Researcher: An arginine on the organic hydroperoxide resistance transcriptional regulator, our bacterial target, meets both helices of a 69-residue minibinder.

The target sequence is: MTENQTDPALDELLCFDLYAAQHAFGRLYKPLLAPLELTYPQYLVMRTLWANGAQSVGEIGRRLKLETNTVTPLLKRLETQGRVMRVRDPADERRVLVSLTDDGAALEADARHVPDRIFAATGLDRGEALELQARLRKLVARIDATG

The starting binder is: SAELDRKYQLLADILDVFQWEYDLYEDLIERRRKEGASEAALEELRREKREMEEDYAEAYREFVEKDFN

The predicted pose of the binder on its target:
């Protein structure tokens, strides 16, 4: 997407605008996450662990809207990097618990500026951002309910 | 069908997550090369990348076997 070209066939596709927005946010996140050596999906995992503490793999998947088989390699990479630990719950062998290491917990301070920098780069005012977020959440919920 | 559409979405998710990490390693290796990292240090990063690639390949195979058996 190198310039503002209008195509009537694509203009009627809401999903194309979402595709374009996803890629635009990727370009914003990449330089901010590079010093942390985190991908965006890894950053989302870290954010939910920083905010909510230890969680099962299933809980992380639900919060990220990802299936367990997609989340598992993501967590394995974070564990290899020394940022999380995965342990099977001895009381329930179906449950794998994920928690922060000391290094993973300490990383939050280095990432603290990321949300504000992303928000500033969008140019949206607070009201615009809240309205857009509400509409996107409603859209996703409706799609999820049809499946 | 709706079931096929859901399966394609799940496959797209794993490929998207993989692409992010693939790009991270490519950028990291190139940056360390420009900074003068030793060939041994670069080869260690390449080994880590191959391990990452195998982790995602395993996740992909498990997805296919679970849903198509």
């Amino acid at each position: 997407m190198t310039e503002n070209q209008t195509d009537p066939a694509l203009d009627e596709l809401l999903c194309f605008d979402l595709y374009a927005a996803q890629h635009a946010f990727g370009r914003l996140y990449k330089p901010l996450l590079a010093p942390l050596e985190l991908t965006y999906p890894q950053y989302l995992v870290m954010r939910t662990l920083w905010a909510n503490g230890a969680q099962s793999v299933g809980e992380i998947g639900r919060r990220l809207k990802l299936e367990t088989n997609t989340v598992t390699p993501l967590l394995k990479r974070l564990e290899t990097q020394g940022r999380v630990m995965r342990v099977r719950d001895p009381a329930d062998e179906r449950r794998v618990l994920v928690s922060l290491t000391d290094d993973g917990a300490a990383l939050e301070a280095d990432a603290r500026h990321v949300p504000d920098r992303i928000f500033a780069a969008t140019g949206l005012d607070r009201g615009e951002a809240l309205e857009l977020q509400a509409r996107l959440r409603k859209l996703v919920a409706r799609i999820d309910a049809t499946g | 069908s709706a079931e096929l559409d859901r399966k394609y979405q799940l496959l797209a998710d794993i490929l998207d997550v993989f692409q992010w990490e693939y790009d991270l390693y490519e950028d990291l290796i190139e940056r360390r090369r420009k900074e003068g990292a030793s060939e041994a240090a670069l080869e260690e990063l390449r080994r880590e990348k191959r391990e990452m690639e195998e982790d995602y390949a395993e996740a992909y195979r498990e997805f296919v076997e679970k849903d198509f058996n």

What surrounds that arginine?

Modeller: Target R77 lies in a helix with T70, P73, L74 and K76, beside a stretch running from E37 to Q42. These structures and all the outcomes come from computation, not from an assay. Each round mutates the binder and compares it with the template, the best design so far.

Researcher: What happens with W20H and Y56S?

Modeller: Predicted affinity falls sharply. In the template, W20 on helix 1 rests against target G26, T39, Y40 and P41, while Y56 on helix 2 covers target P73. Both mutations shrink an aromatic side chain, which may leave that surface exposed. The variant cannot be placed reliably, so its contacts are unknown, and neither mutation can be blamed alone.

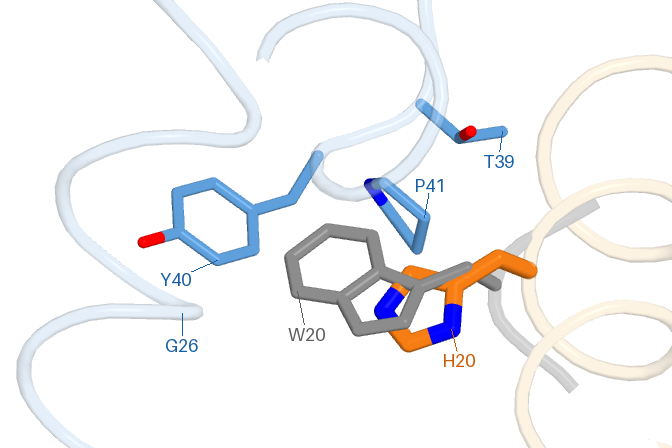
W20H is shown near target G26, T39, Y40 and P41, with the old side chain gray, the new one orange and target residues blue. Only one of the repeated predictions is pictured each time, with dashes for its possible hydrogen bonds; a bond that most other predictions lack is treated as absent in the text.

Researcher: And E21N with D27E, both on helix 1?

Modeller: The calculation strongly disfavors them. Binder E21 forms a salt bridge with target R77 and a hydrogen bond with target Q42, and binder D27 pairs with target K30. Asparagine is shorter and neutral, whereas D27E keeps its charge. That makes position 21 the likelier cause, though there is no dependable structure to confirm it.

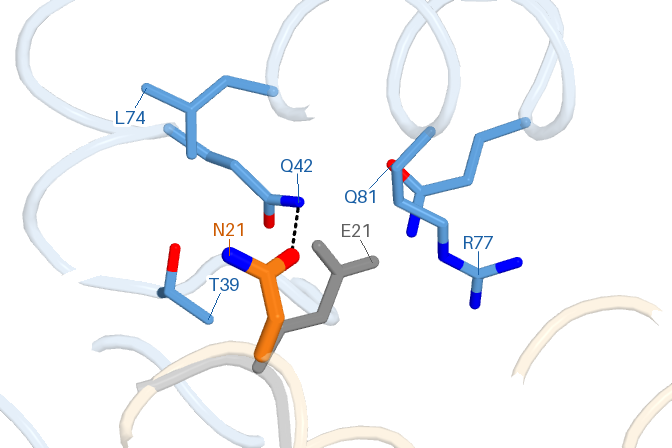
E21N is shown among target T39, Q42, L74 and R77.

Researcher: How about E21R with Y25E?

Modeller: This is a far poorer predicted binder, with an uncertain placement. Binder E21 and Y25, a helical turn apart, both engage target R77, the tyrosine through a hydrogen bond. An arginine at 21 could repel that residue, and the shorter glutamate at 25 may not reach it.

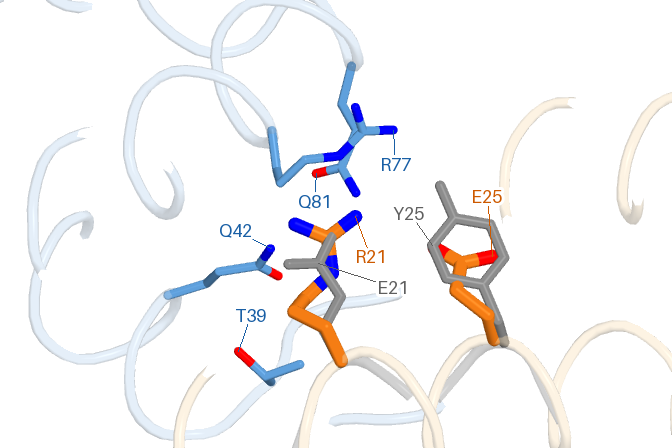
E21R and Y25E are laid onto the template's pose near target T39, Q42 and R77.

Researcher: What does E21Q do alone?

Modeller: It scores below the template. Glutamine keeps roughly the shape of glutamate but cannot form the salt bridge to target R77. The amide may suit this polar spot less well, although the variant's own contacts are unresolved.

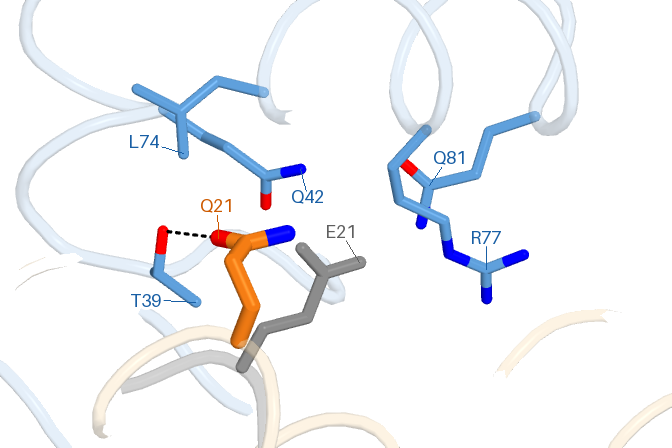
E21Q appears beside target T39, Q42, L74 and R77.

Researcher: On helix 2, what about E51Y and D55Y?

Modeller: Predicted affinity falls. Binder E51 only grazes target R77, but binder D55 forms salt bridges with target K76 and R77. No trustworthy complex emerges, plausibly because bulky neutral rings replace acids facing a positive patch.

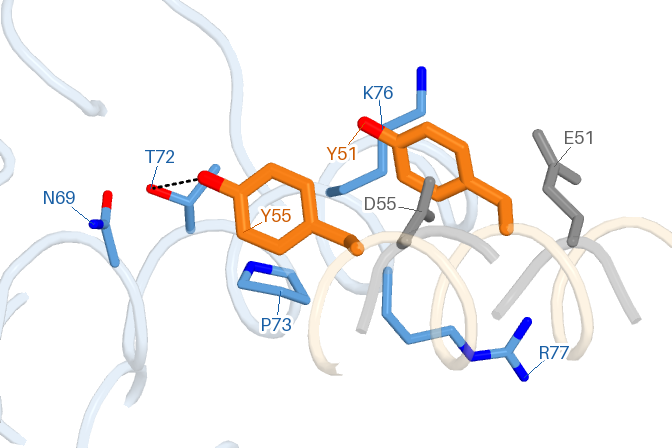
D55Y and E51Y are shown with target P73, K76 and R77.

Researcher: How do E21S and F63Q fare?

Modeller: They are predicted to be tolerated, scoring about level with the template, which stays. Serine only brushes target T39 and Q42 and gives up the bridge to target R77. On helix 2, Q63 hydrogen-bonds to target N69, where phenylalanine simply leaned against it. That bond may offset a loss at 21, and in this combination the glutamate is dispensable.

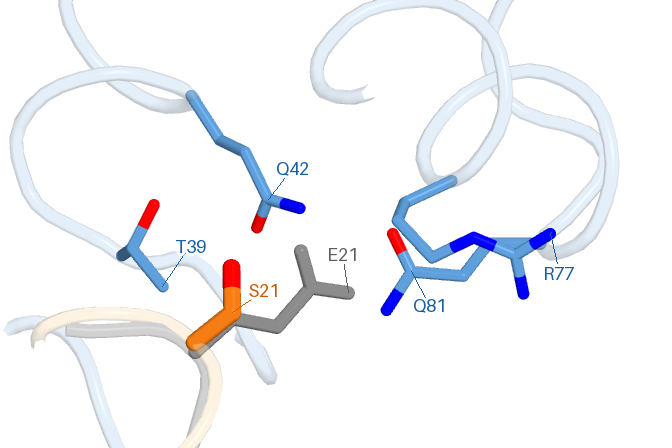
E21S is drawn with target T39, Q42 and R77.

Researcher: And W20M by itself?

Modeller: Predicted affinity is essentially unchanged, so the template stays. Methionine still touches target T39 and P41, but not G26 or Y40. Elsewhere, binder L28 meets target E37, and binder E51 bridges to target R77 as binder E21 and Y25 lose their polar links to it. The large tryptophan ring seems unnecessary.

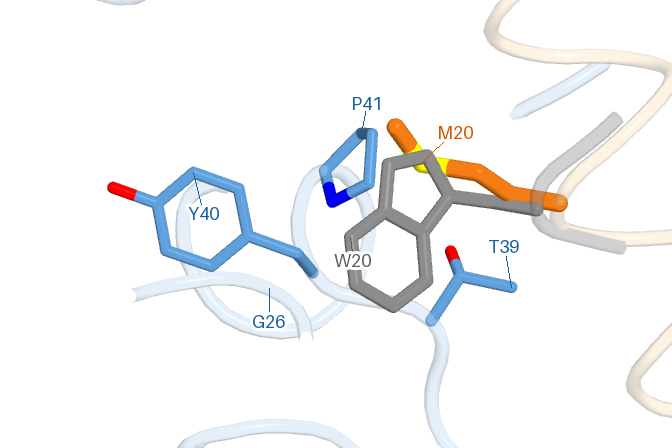
W20M is shown against target G26, T39, Y40 and P41.

Researcher: What comes of E51Y with M52W?

Modeller: The pair is predicted to be very damaging. Binder M52 on helix 2 lies against target R77, with binder E51 at the fringe. Large rigid rings may not fit where flexible methionine does, but the variant's position is too uncertain to show a clash.

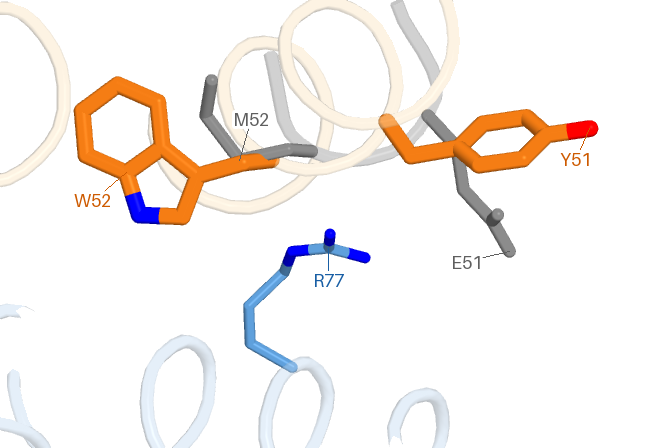
M52W and E51Y appear with target R77.

Researcher: What about D55E?

Modeller: It is disfavored by the calculation, and its new contacts cannot be assigned. The charge is unchanged and the side chain is one carbon longer, so I infer that the salt bridges to target K76 and R77 depend on the shorter reach of aspartate.

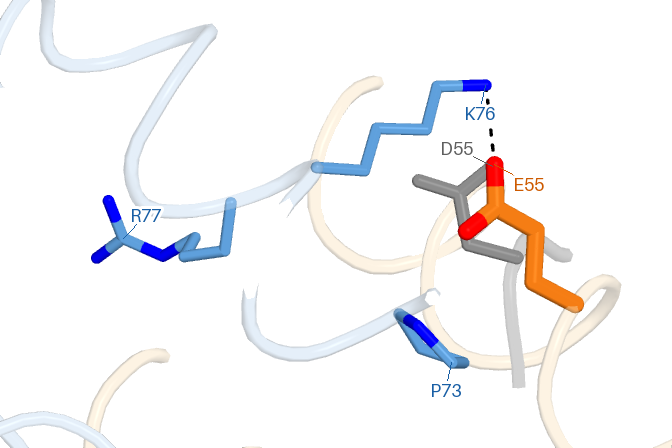
D55E is shown beside target P73, K76 and R77.

Researcher: And R31H with E51M?

Modeller: That variant scores below the template and has no reliable placement. Binder R31 on helix 1 makes no lasting contact, and binder E51 hardly reaches target R77, so the contacts do not explain the drop.

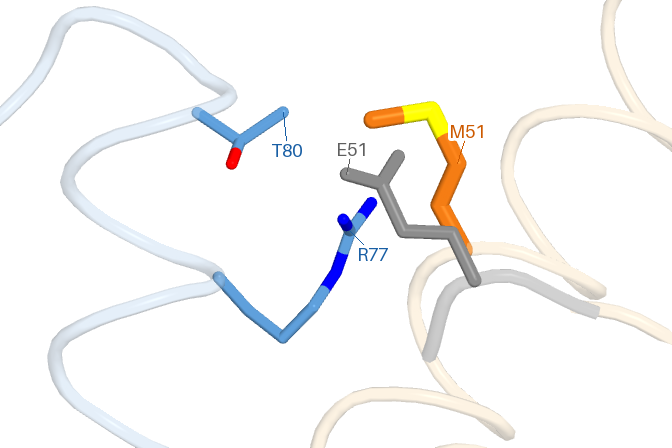
E51M is drawn near target R77 and T80.

Researcher: How does W20S do with D27E?

Modeller: It scores about the same as the template and is not carried forward. Of the tryptophan's partners, serine keeps only target T39, while E27 preserves the salt bridge to target K30. Binder E21 and Y25 lose their polar links to target R77, and binder F63 leaves target N69. This tolerance suggests that Y56S and E21N were the costlier mutations in the earlier pairs.

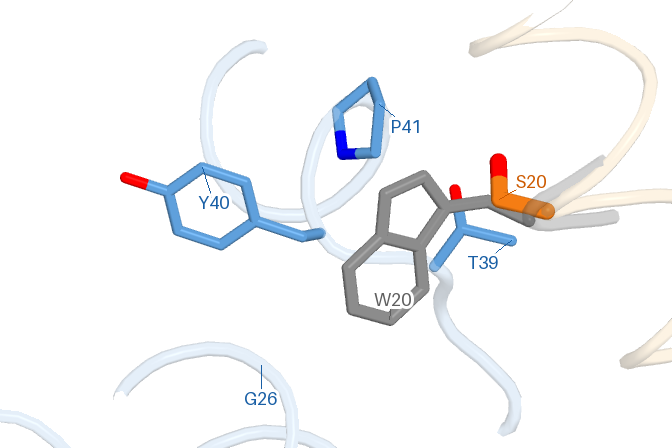
W20S appears with target G26, T39, Y40 and P41.

Researcher: What about M52Y and A59T?

Modeller: Predicted affinity falls steeply, and the binding arrangement is unresolved. Binder M52 lies along target R77, and A59, further along helix 2, sits against target P73. Threonine is branched and less comfortable in a helix than alanine, and either mutation could crowd the interface.

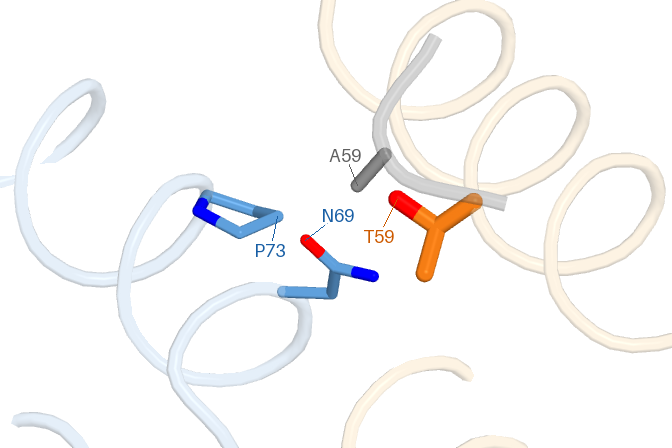
A59T is shown next to target N69 and P73.

Researcher: And E48Y with A59Y?

Modeller: They score far below the template, with no convincing complex. Binder E48 on helix 2 only skims target R77, whereas the methyl group of A59 fits against target P73. A tyrosine at 59 may push the helices off the target, though losing the acid at 48 could contribute.

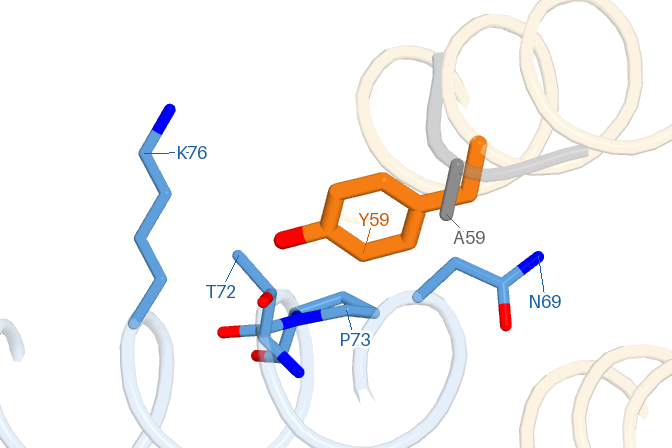
A59Y is laid onto the template's pose among target N69, T72, P73 and K76.

Researcher: What do W20Q and F63Q give?

Modeller: Predicted affinity rises, and this becomes the template. Q20 keeps contact with target T39 and P41 while releasing G26 and Y40, and Q63 replaces a ring contact with a hydrogen bond to target N69. Binder E51 gains a salt bridge to target R77, while binder E21 and Y25 lose their polar links there. An amide plausibly suits the target's asparagine better than a phenyl ring does, but neither mutation is tested alone.

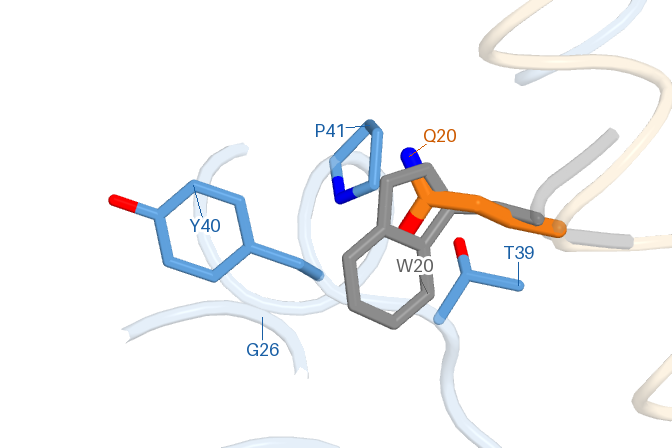
W20Q is drawn with target G26, T39, Y40 and P41.

Researcher: On that template, how do D5A and L10R fare?

Modeller: They make a better predicted binder, and both are carried forward. Position 5, early in helix 1, has no persistent target contact either way. R10 lies against target E67 as leucine did. A positive charge may suit that acid, though no salt bridge appears, and alanine may steady the helix. The two effects cannot be separated.

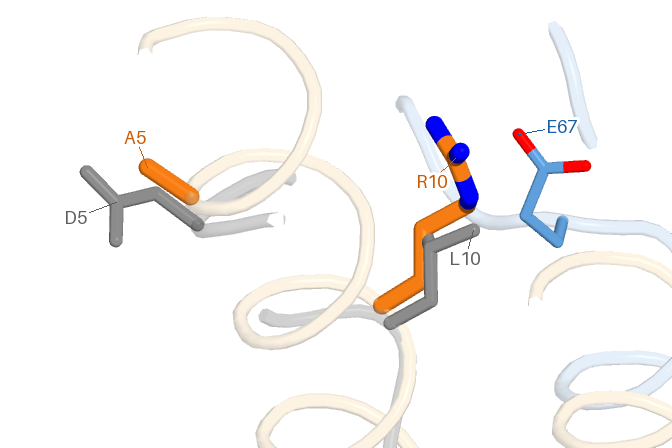
L10R and D5A are shown with target E67.

Researcher: What about E62K?

Modeller: It is predicted to be advantageous and joins the template. This helix 2 position makes only glancing contact with target N69 before and after, so the contacts do not account for the gain. A longer-range charge effect is possible.

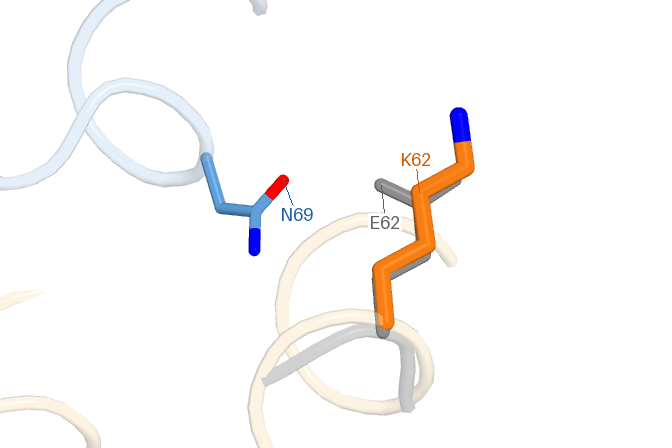
E62K appears near target N69.

Researcher: And Y56W with Q63Y?

Modeller: The calculation disfavors the pair. Binder Y56 covers target P73 and hydrogen-bonds to the backbone of target L74, whereas tryptophan touches target T70, P73 and L74 without that bond. Y63 trades the hydrogen bond to target N69 for one to T70, and rests against target E67 and N69. Meanwhile binder V17 loses target T70, binder A59 loses target P73, and binder K66 loses its salt bridge to target E67. The larger rings seem to make contacts at their neighbors' expense.

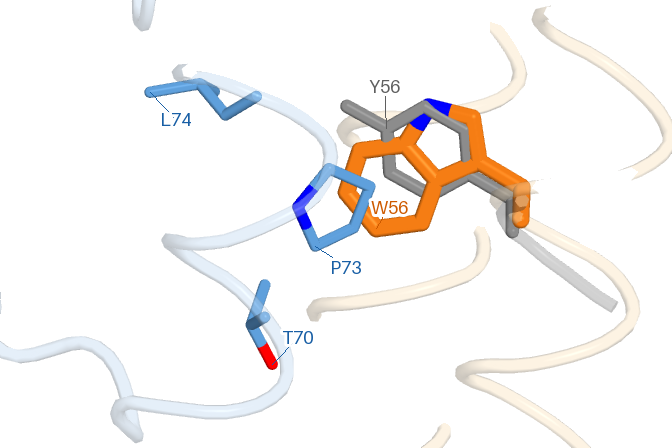
Y56W is shown against target T70, P73 and L74.

Researcher: What does E21R do alone?

Modeller: Predicted affinity falls a long way, and the variant cannot be positioned with confidence. In this template E21 touches target T39 and R77 and hydrogen-bonds to target Q42, without a salt bridge. Since serine is tolerated alongside F63Q, the likely trouble is a long positive side chain next to the target's arginine.

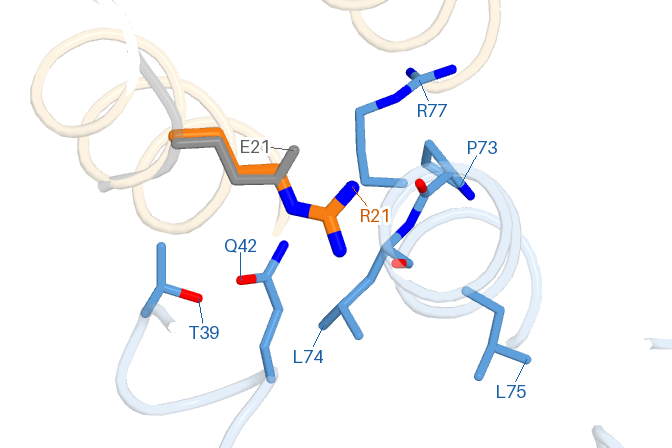
E21R is laid onto the template's pose near target T39, Q42, L74 and R77.

Researcher: Which design ranks highest overall?

Modeller: The one carrying D5A, L10R, W20Q, E62K and F63Q. It scores far above the start, and its interface is confidently predicted.

Its sequence is: SAELARKYQRLADILDVFQQEYDLYEDLIERRRKEGASEAALEELRREKREMEEDYAEAYRKQVEKDFN

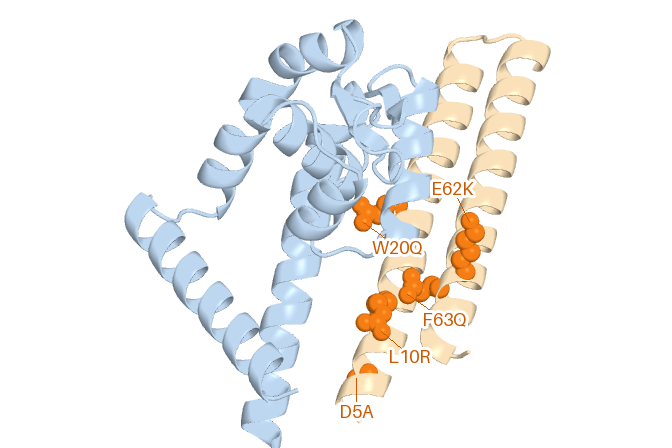
The whole final complex shows the target in pale blue and the binder in pale orange, with side chains that differ from the start as orange spheres.

Researcher: So what does this target want from a binder?

Modeller: The predictions favor a nonpolar core with polar partners around it. On helix 1, binder I14, V17 and L24 cover target T70, L74, P41 and the E37 to T39 loop, although no round varies them. On helix 2, the favored set is flexible M52 against target R77, short acidic D55 at target K76 and R77, Y56 bonding to the target L74 backbone, and small A59 against target P73. Of these, only position 55 is tested alone.

Around that core, the calculation favors glutamate at binder position 21 facing target Q42, glutamines at 20 and 63 together, arginine at 10 with alanine at 5, and lysine at 62. Position 20 accepts a range of sizes. The predictions argue against arginine or an amide at 21, a longer side chain at 55, and combinations that put bulkier residues at 52, 56 or 59.